# Side-chain substitutions in a minibinder against a Clostridium N-terminal cleavage protein

A tyrosine stands out midway along the largely hydrophobic helical surface that forms this site on the N-terminal cleavage protein from Clostridium. The starting design, a 92-residue minibinder, laid two helices along that surface. All structures and outcomes described here were predicted by computation, and none was measured.

Target sequence: MSISLIIISIAVSTAIEAYNYTRNLIIKSREINQVYNAFSTIDYFSSKEDVFKVDKSEDTVEIYENIGIENYKIKRVLKRGNNLSIVHYNETNVQEVSNNPIIESIEDFKVYKKGNLVYAEITKGGERYIKCI

Starting binder: MSEDERLVRLLLKLKKAFLRGLEGIVQQFEEALDREEARAAGDPDSRSAERRREARERRERIVSQAVSIVFSLVVIFLAALAEIAEEPERNR

Predicted complex (target, then binder):
């Protein structure tokens, strides 16, 4: 193989590998944005005026809303398949009414309770993101 | 070992060293993204749409700077390879 062809081959492969490094950085930035949006969505639902309790149940965030005298609704944030979802229930809190994905293709979702504080941990793209609810 | 084989070995070593350097630079920008994420998470007003937009813009600037630097370094490396390719042809 001529030396010129070898040099061209090295140039092309170098450009491709360098491109892959930048592509991975762009993907990481996008994943950070997606996780932030997911935490913002959780925060929106947990911060509503009618919410009186946010609690942990295994790896699930439970959000309790007042809807009347001694009456409440529960919304649950949990991993469903490969997605993090918020699940809405009927008036008796028994039957699932809707399942709204918050962020897709997560690796894990963990919920921790330290004293009265609830922490959520999303693992996406091999990175762990933790926020106090 | 022929001169051509020695040159090819040298070029492959240079490519490997160059790409290790780029990887290190990209890793520094990845760490910068992690630091920006941590800073945004600690912001007491992080719920507001304006604060979220500002944080996203800062992350986008970090990525843009990294892409620009990597692109510039690749162009310099390819120019050097082009000079090496022209040199053997002129001398023969």
């Amino acid at each position: 193989m001529s030396i010129s062809l070898i040099i061209i081959s090295i140039a092309v492969s170098t450009a491709i590998e360098a491109y892959n490094y930048t592509r991975n950085l762009i993907i990481k930035s996008r994943e950070i944005n997606q996780v932030y949006n997911a935490f913002s969505t959780i925060d929106y639902f947990s911060s509503k005026e009618d919410v009186f309790k946010v609690d942990k149940s295994e790896d699930t965030v439970e959000i309790y809303e007042n809807i009347g005298i001694e009456n409440y609704k529960i919304k649950r944030v949990l991993k469903r398949g490969n997605n993090l979802s918020i699940v809405h229930y009927n008036e008796t809190n028994v039957q699932e009414v809707s399942n709204n994905p918050i962020i897709e293709s997560i690796e894990d979702f963990k919920v921790y309770k330290k004293g009265n504080l609830v922490y959520a941990e999303i693992t996406k793209g091999g990175e762990r993101y933790i926020k106090c609810i | 070992m022929s001169e051509d084989e020695r040159l090819v070995r040298l070029l492959l070593k240079l490519k490997k060293a160059f790409l290790r350097g780029l990887e290190g630079i990209v890793q520094q920008f990845e760490e910068a993204l992690d630091r920006e994420e941590a800073r945004a998470a600690g912001d007491p007003d992080s719920r507001s749409a304006e604060r979220r937009r500002e944080a996203r813009e800062r992350r986008e600037r970090i990525v843009s700077q990294a892409v620009s630097i990597v692109f510039s370094l690749v162009v310099i490396f390819l120019a050097a390879l082009a000079e090496i390719a022209e040199e053997p042809e002129r001398n023969r």

Each round was built on and compared with the parent sequence, the best design up to that point.

## 1. Positions 41 and 78

The binder received valine in place of Ala41, which grazed target Tyr36, and aspartate in place of Leu78, which rested on target Ala11. Computed binding went down sharply, and the parent sequence was kept. No reliable pose emerged. Burying a carboxylate in a hydrophobic patch was the likelier cause, although neither substitution was tested alone.

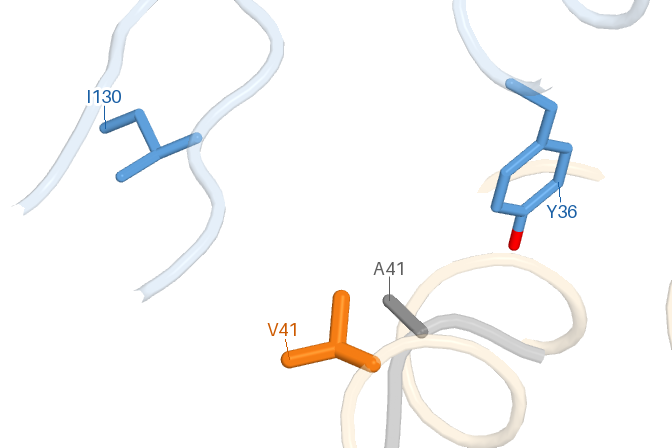
Valine in place of Ala41, overlaid on the earlier pose near Tyr36 and Ile130, with the old side chain gray, the new one orange and target residues blue. These views use one predicted model apiece and draw its polar contacts as dashes; the text goes by what most predictions agree on, which may be fewer bonds.

## 2. Positions 11 and 40

Isoleucine was put in place of Leu11, which lay against target Ile7 and Ile10, and glutamate in place of Ala40, which had no steady partner. Predicted affinity hardly moved, so neither was retained. Ile11 kept the same hydrophobic neighbors, and Glu40 reached target Tyr36 without evident net benefit.

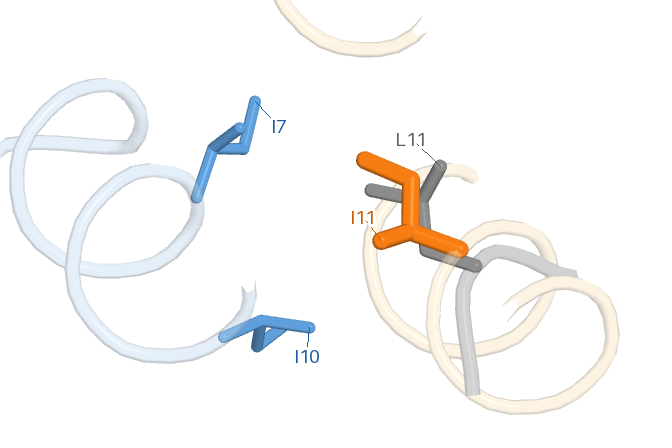
Isoleucine in place of Leu11, beside target Ile7 and Ile10.

## 3. Position 33

This round tested valine in place of Leu33, which spanned target Leu25, Lys28, Ser29 and Ile32. Computed binding stayed level, and leucine remained. The shorter valine reached only Lys28, suggesting that leucine's broad coverage was dispensable.

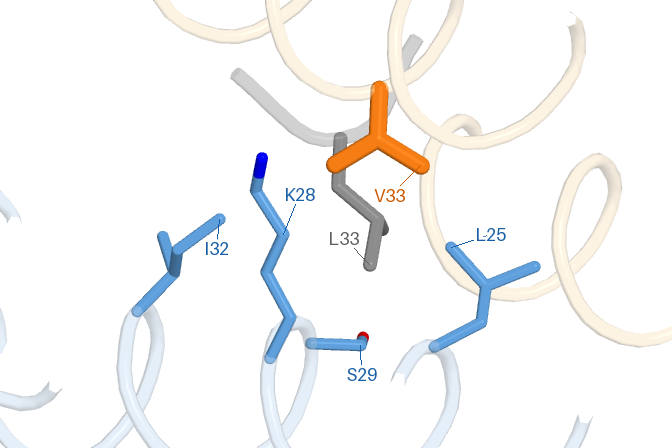
Valine in place of Leu33, with target Leu25, Lys28, Ser29 and Ile32.

## 4. Positions 23 and 70

Leucine went in place of Glu23, which leaned on target Tyr21, and isoleucine in place of Val70, which met target Thr22. The pair was expected neither to help nor to hurt and was dropped. Leu23 still lay against the ring, while Ile70 only brushed target Ala18 and Thr22, so the added hydrophobicity apparently brought no closer fit.

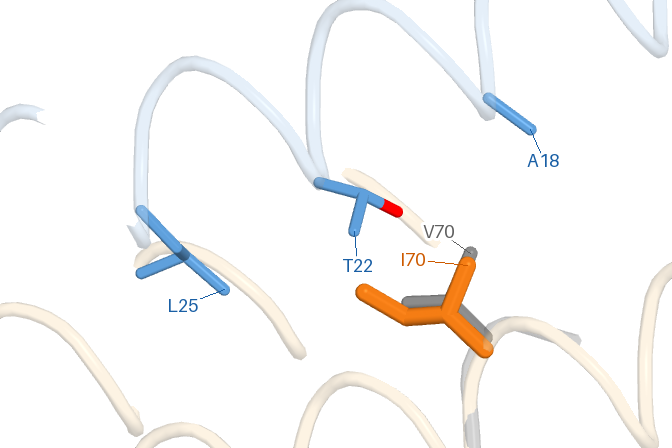
Isoleucine in place of Val70, near target Ala18, Thr22 and Leu25.

## 5. Positions 29 and 59

The variant carried isoleucine in place of Phe29, which covered target Leu25, and glutamate in place of Arg59, which touched target Ile32 and hydrogen-bonded to Asn33. Together they were predicted to impair binding severely and were rejected. The binder could not be placed with confidence. Losing the aromatic ring, replacing the long hydrogen-bond donor with an acid, or both could have been responsible.

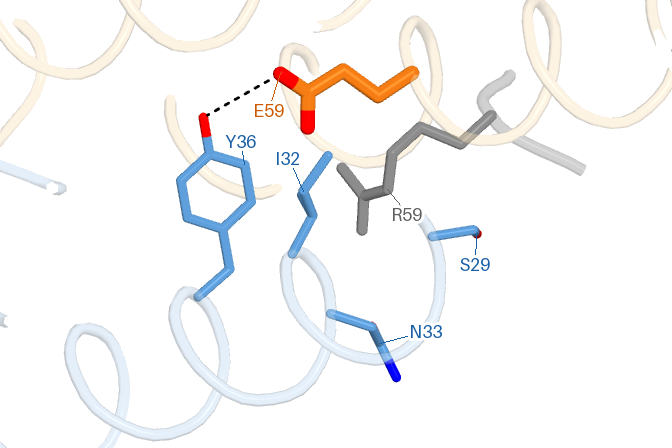
Glutamate in place of Arg59, with target Ser29, Ile32, Asn33 and Tyr36.

## 6. Position 85

Isoleucine was tried in place of Ala85, a neighbor of target Ile7. Predicted affinity was essentially unchanged, and alanine stayed. Ile85 met the same residue, and contacts appeared elsewhere, including binder Val74 with target Ala15. Extra bulk near this end of the interface seemed merely tolerated.

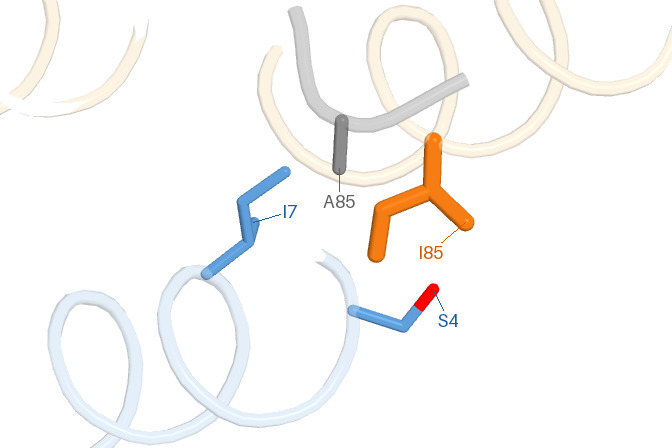
Isoleucine in place of Ala85, near target Ser4 and Ile7.

## 7. Positions 11 and 23

The binder took methionine in place of Leu11, which contacted target Ile7 and Ile10, and threonine in place of Glu23, which adjoined target Tyr21. Computed binding held steady, and the parent sequence stood. Met11 kept only Ile7, Thr23 hydrogen-bonded to Tyr21, and binder Leu19, Leu81 and Ala85 lost some packing. Gains and losses may have canceled.

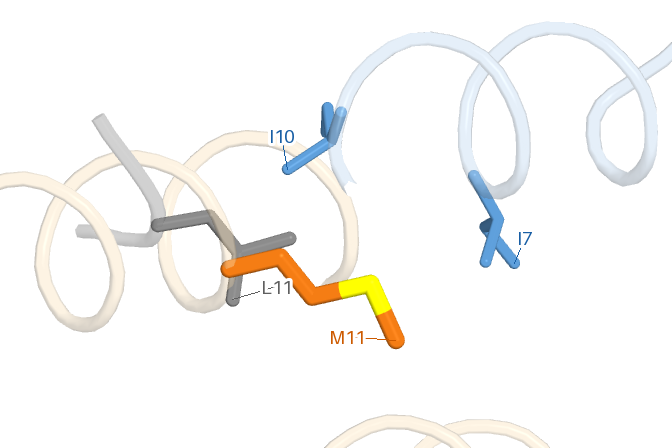
Methionine in place of Leu11, beside target Ile7 and Ile10.

## 8. Positions 12 and 30

Methionine was introduced in place of Leu12, which touched target Ile10, and serine in place of Glu30, which lay across target Leu25 and Lys28. The pair was predicted to improve binding and entered the parent sequence. Met12 preserved the Ile10 contact, while Ser30 formed hydrogen bonds with Lys28, including one involving backbone. A small polar residue may have accommodated the lysine better, but its effect was not separated from that of Met12.

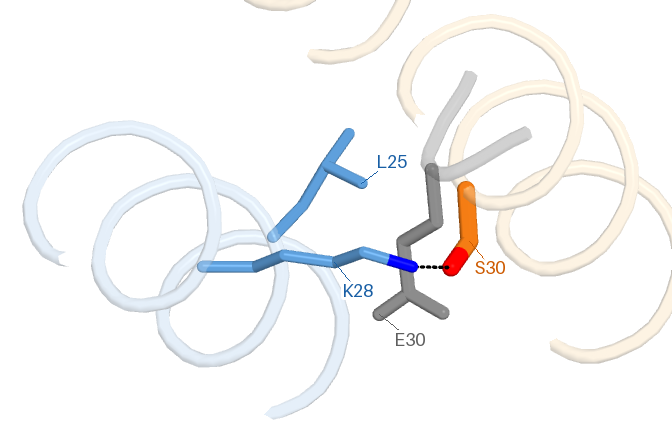
Serine in place of Glu30, with target Leu25 and Lys28.

## 9. Positions 26 and 29

This round combined alanine in place of Val26, which abutted target Tyr21, with tyrosine in place of Phe29, which covered target Leu25. Predicted affinity rose, and both were carried forward. Each kept its partner, while binder Glu37 gained a hydrogen bond to target Tyr36 and binder Leu33 left Leu25. A smaller residue beside Tyr21 may have let the helices settle differently, though neither substitution could be credited alone.

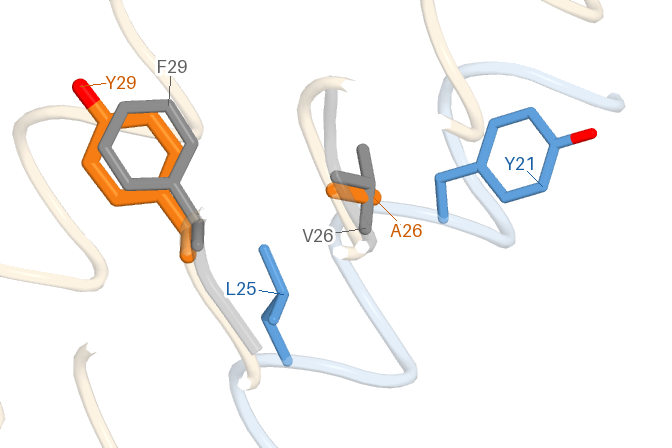
Alanine in place of Val26 and tyrosine in place of Phe29, with target Tyr21 and Leu25.

## 10. Position 18

Histidine was examined in place of Phe18, which sat against target Thr14. It was predicted to destabilize the complex greatly and was discarded. No dependable binding geometry was found. The smaller, more polar ring probably could not supply phenylalanine's hydrophobic packing.

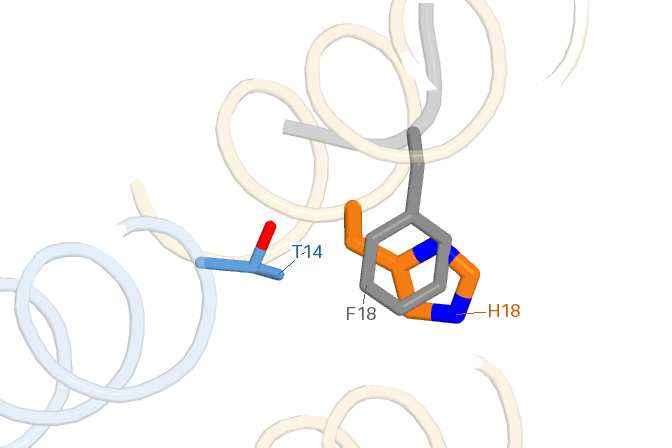
Histidine in place of Phe18, overlaid on the earlier pose beside target Thr14.

## 11. Positions 59 and 60

Histidine went in place of Arg59, the partner of target Ile32 and Asn33, and glutamine in place of Glu60, which skimmed target Ser29. Computed binding went down, and both were set aside. His59 still touched Ile32 but hydrogen-bonded to Ser29 instead of Asn33, and Gln60 had no steady partner. Binder Glu37, Arg52 and Arg56 also lost interactions. As in round 5, arginine's reach may have been missed, though it again was not changed alone.

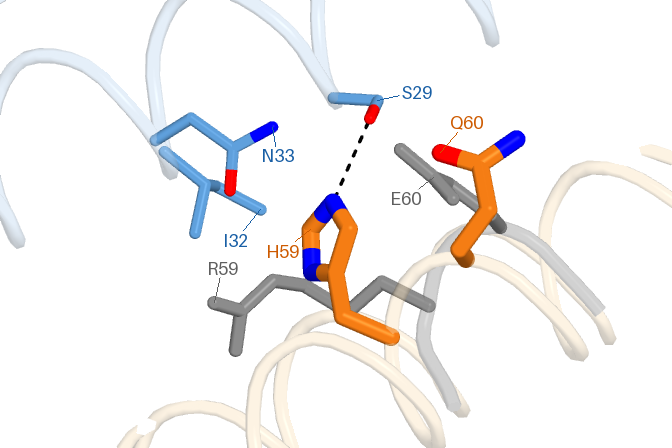
Histidine in place of Arg59 and glutamine in place of Glu60, with target Ser29, Ile32 and Asn33.

## 12. Positions 26 and 41

The variant had methionine in place of Ala26, next to target Tyr21, and isoleucine in place of Ala41, at the fringe of target Tyr36. Predicted affinity fell, leaving the parent sequence unchanged. Met26 extended to target Leu25 and Ile41 pressed against Tyr36, but binder Glu37 lost target Ile32 and binder Arg56 lost target Asn33. Added bulk at either position may have shifted the helices.

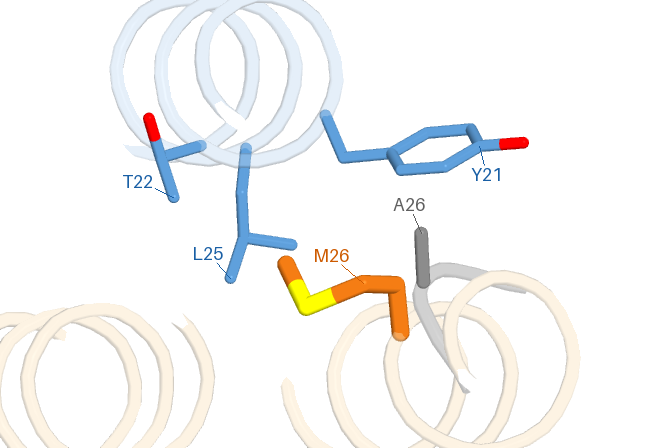
Methionine in place of Ala26, with target Tyr21, Thr22 and Leu25.

## 13. Position 85

Serine was tested in place of Ala85, which touched target Ile7. The computed effect on binding was negligible, and it was not adopted. Ser85 kept that contact. Together with round 6, this suggested a position indifferent to modest changes in size or polarity.

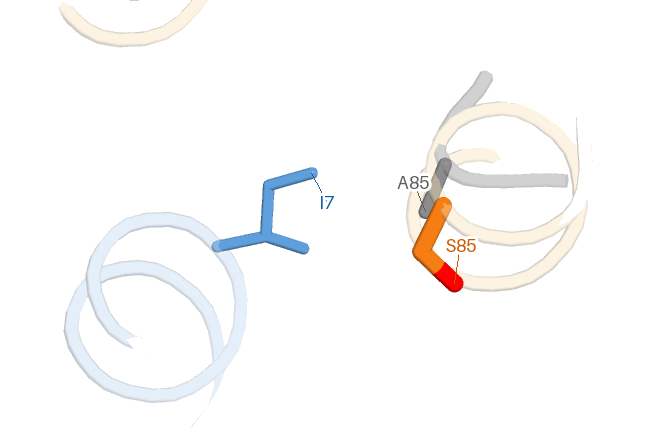
Serine in place of Ala85, beside target Ile7.

## 14. Positions 19 and 29

The binder received histidine in place of Leu19, which bridged target Thr14 and Glu17, and methionine in place of Tyr29, which covered target Leu25. The combination was expected to hurt binding badly and went no further. His19 hydrogen-bonded to Glu17 but lost Thr14, while Met29 stayed on Leu25. Binder Lys15 lost its hydrogen bond to target Ser13. The new polar contact apparently could not offset the disturbed packing, which either substitution might have caused.

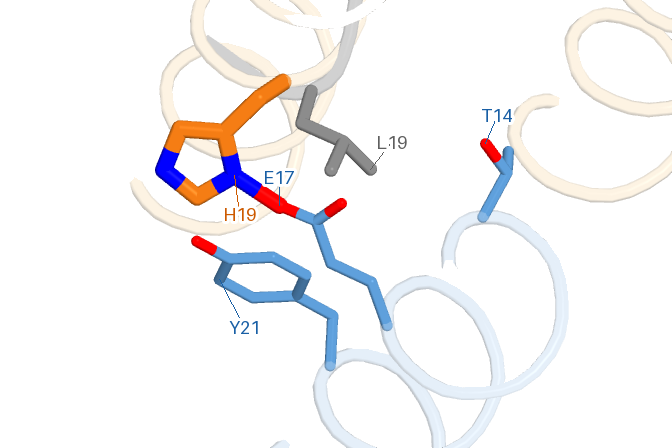
Histidine in place of Leu19, with target Thr14, Glu17 and Tyr21.

## 15. Position 40

Glutamine was tried in place of Ala40, which lacked a steady target contact. It was predicted to stabilize the complex and joined the parent sequence. Gln40 lay against target Tyr36. Glutamate had also reached that ring in round 2 without a gain, so a neutral amide may have suited it better, although that round had a different background and a second substitution.

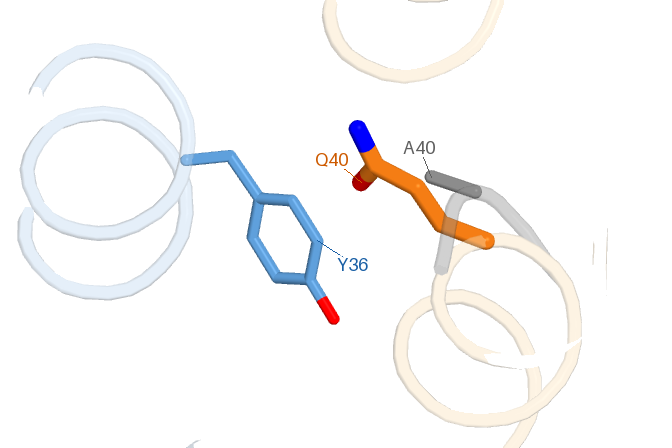
Glutamine in place of Ala40, beside target Tyr36.

## 16. Position 15

Phenylalanine was put in place of Lys15, which lay along target Ile10 and hydrogen-bonded to Ser13. Predicted affinity fell steeply, and lysine was retained. The variant had no trustworthy pose. A rigid ring could not reproduce that hydrogen bond and may also have crowded the interface.

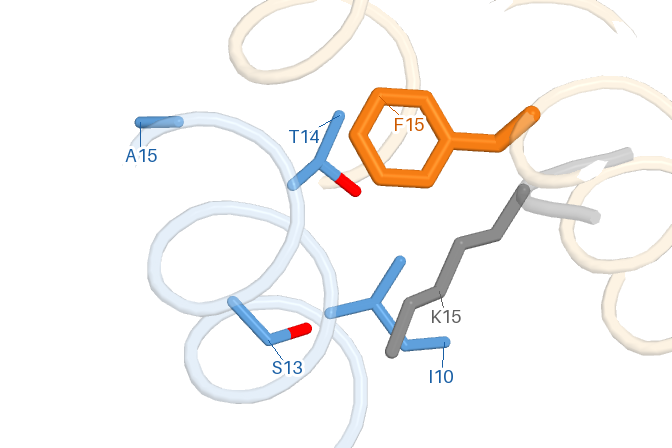
Phenylalanine in place of Lys15, overlaid on the earlier pose with target Ile10, Ser13, Thr14 and Ala15.

## The resulting design

The best design came from round 15 and differed from the start by Met12, Ala26, Tyr29, Ser30 and Gln40. Its computed binding was far better than the starting design's, and its interface was modelled with confidence.

Final binder: MSEDERLVRLLMKLKKAFLRGLEGIAQQYSEALDREEARQAGDPDSRSAERRREARERRERIVSQAVSIVFSLVVIFLAALAEIAEEPERNR

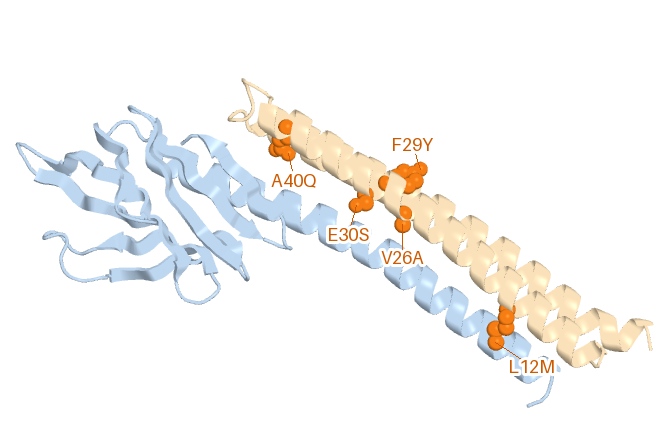
The whole final complex, with the target pale blue, the binder pale orange and side chains differing from the start as orange spheres.

## What the predictions favored

The predictions favored hydrophobic cover along the target from Ile7 to Leu25, with polar partners at its edges. Single substitutions gave the clearest evidence: binder Phe18 was preferred against target Thr14, Lys15 for packing on Ile10 while hydrogen-bonding to Ser13, and Gln40 beside Tyr36.

Paired substitutions pointed less firmly to leucines at binder positions 19 and 78, a small residue at 26 beside target Tyr21, an aromatic at 29 over Leu25, serine at 30 facing Lys28, and arginine at 59 reaching Asn33. Binder positions 11, 23, 33, 70 and 85 tolerated the alternatives tried.

The predictions argued against polar or charged replacements at binder positions 18, 19 and 78, an aromatic at 15, and possibly added bulk at 26 or 41. Additional contacts alone did not reliably raise predicted affinity.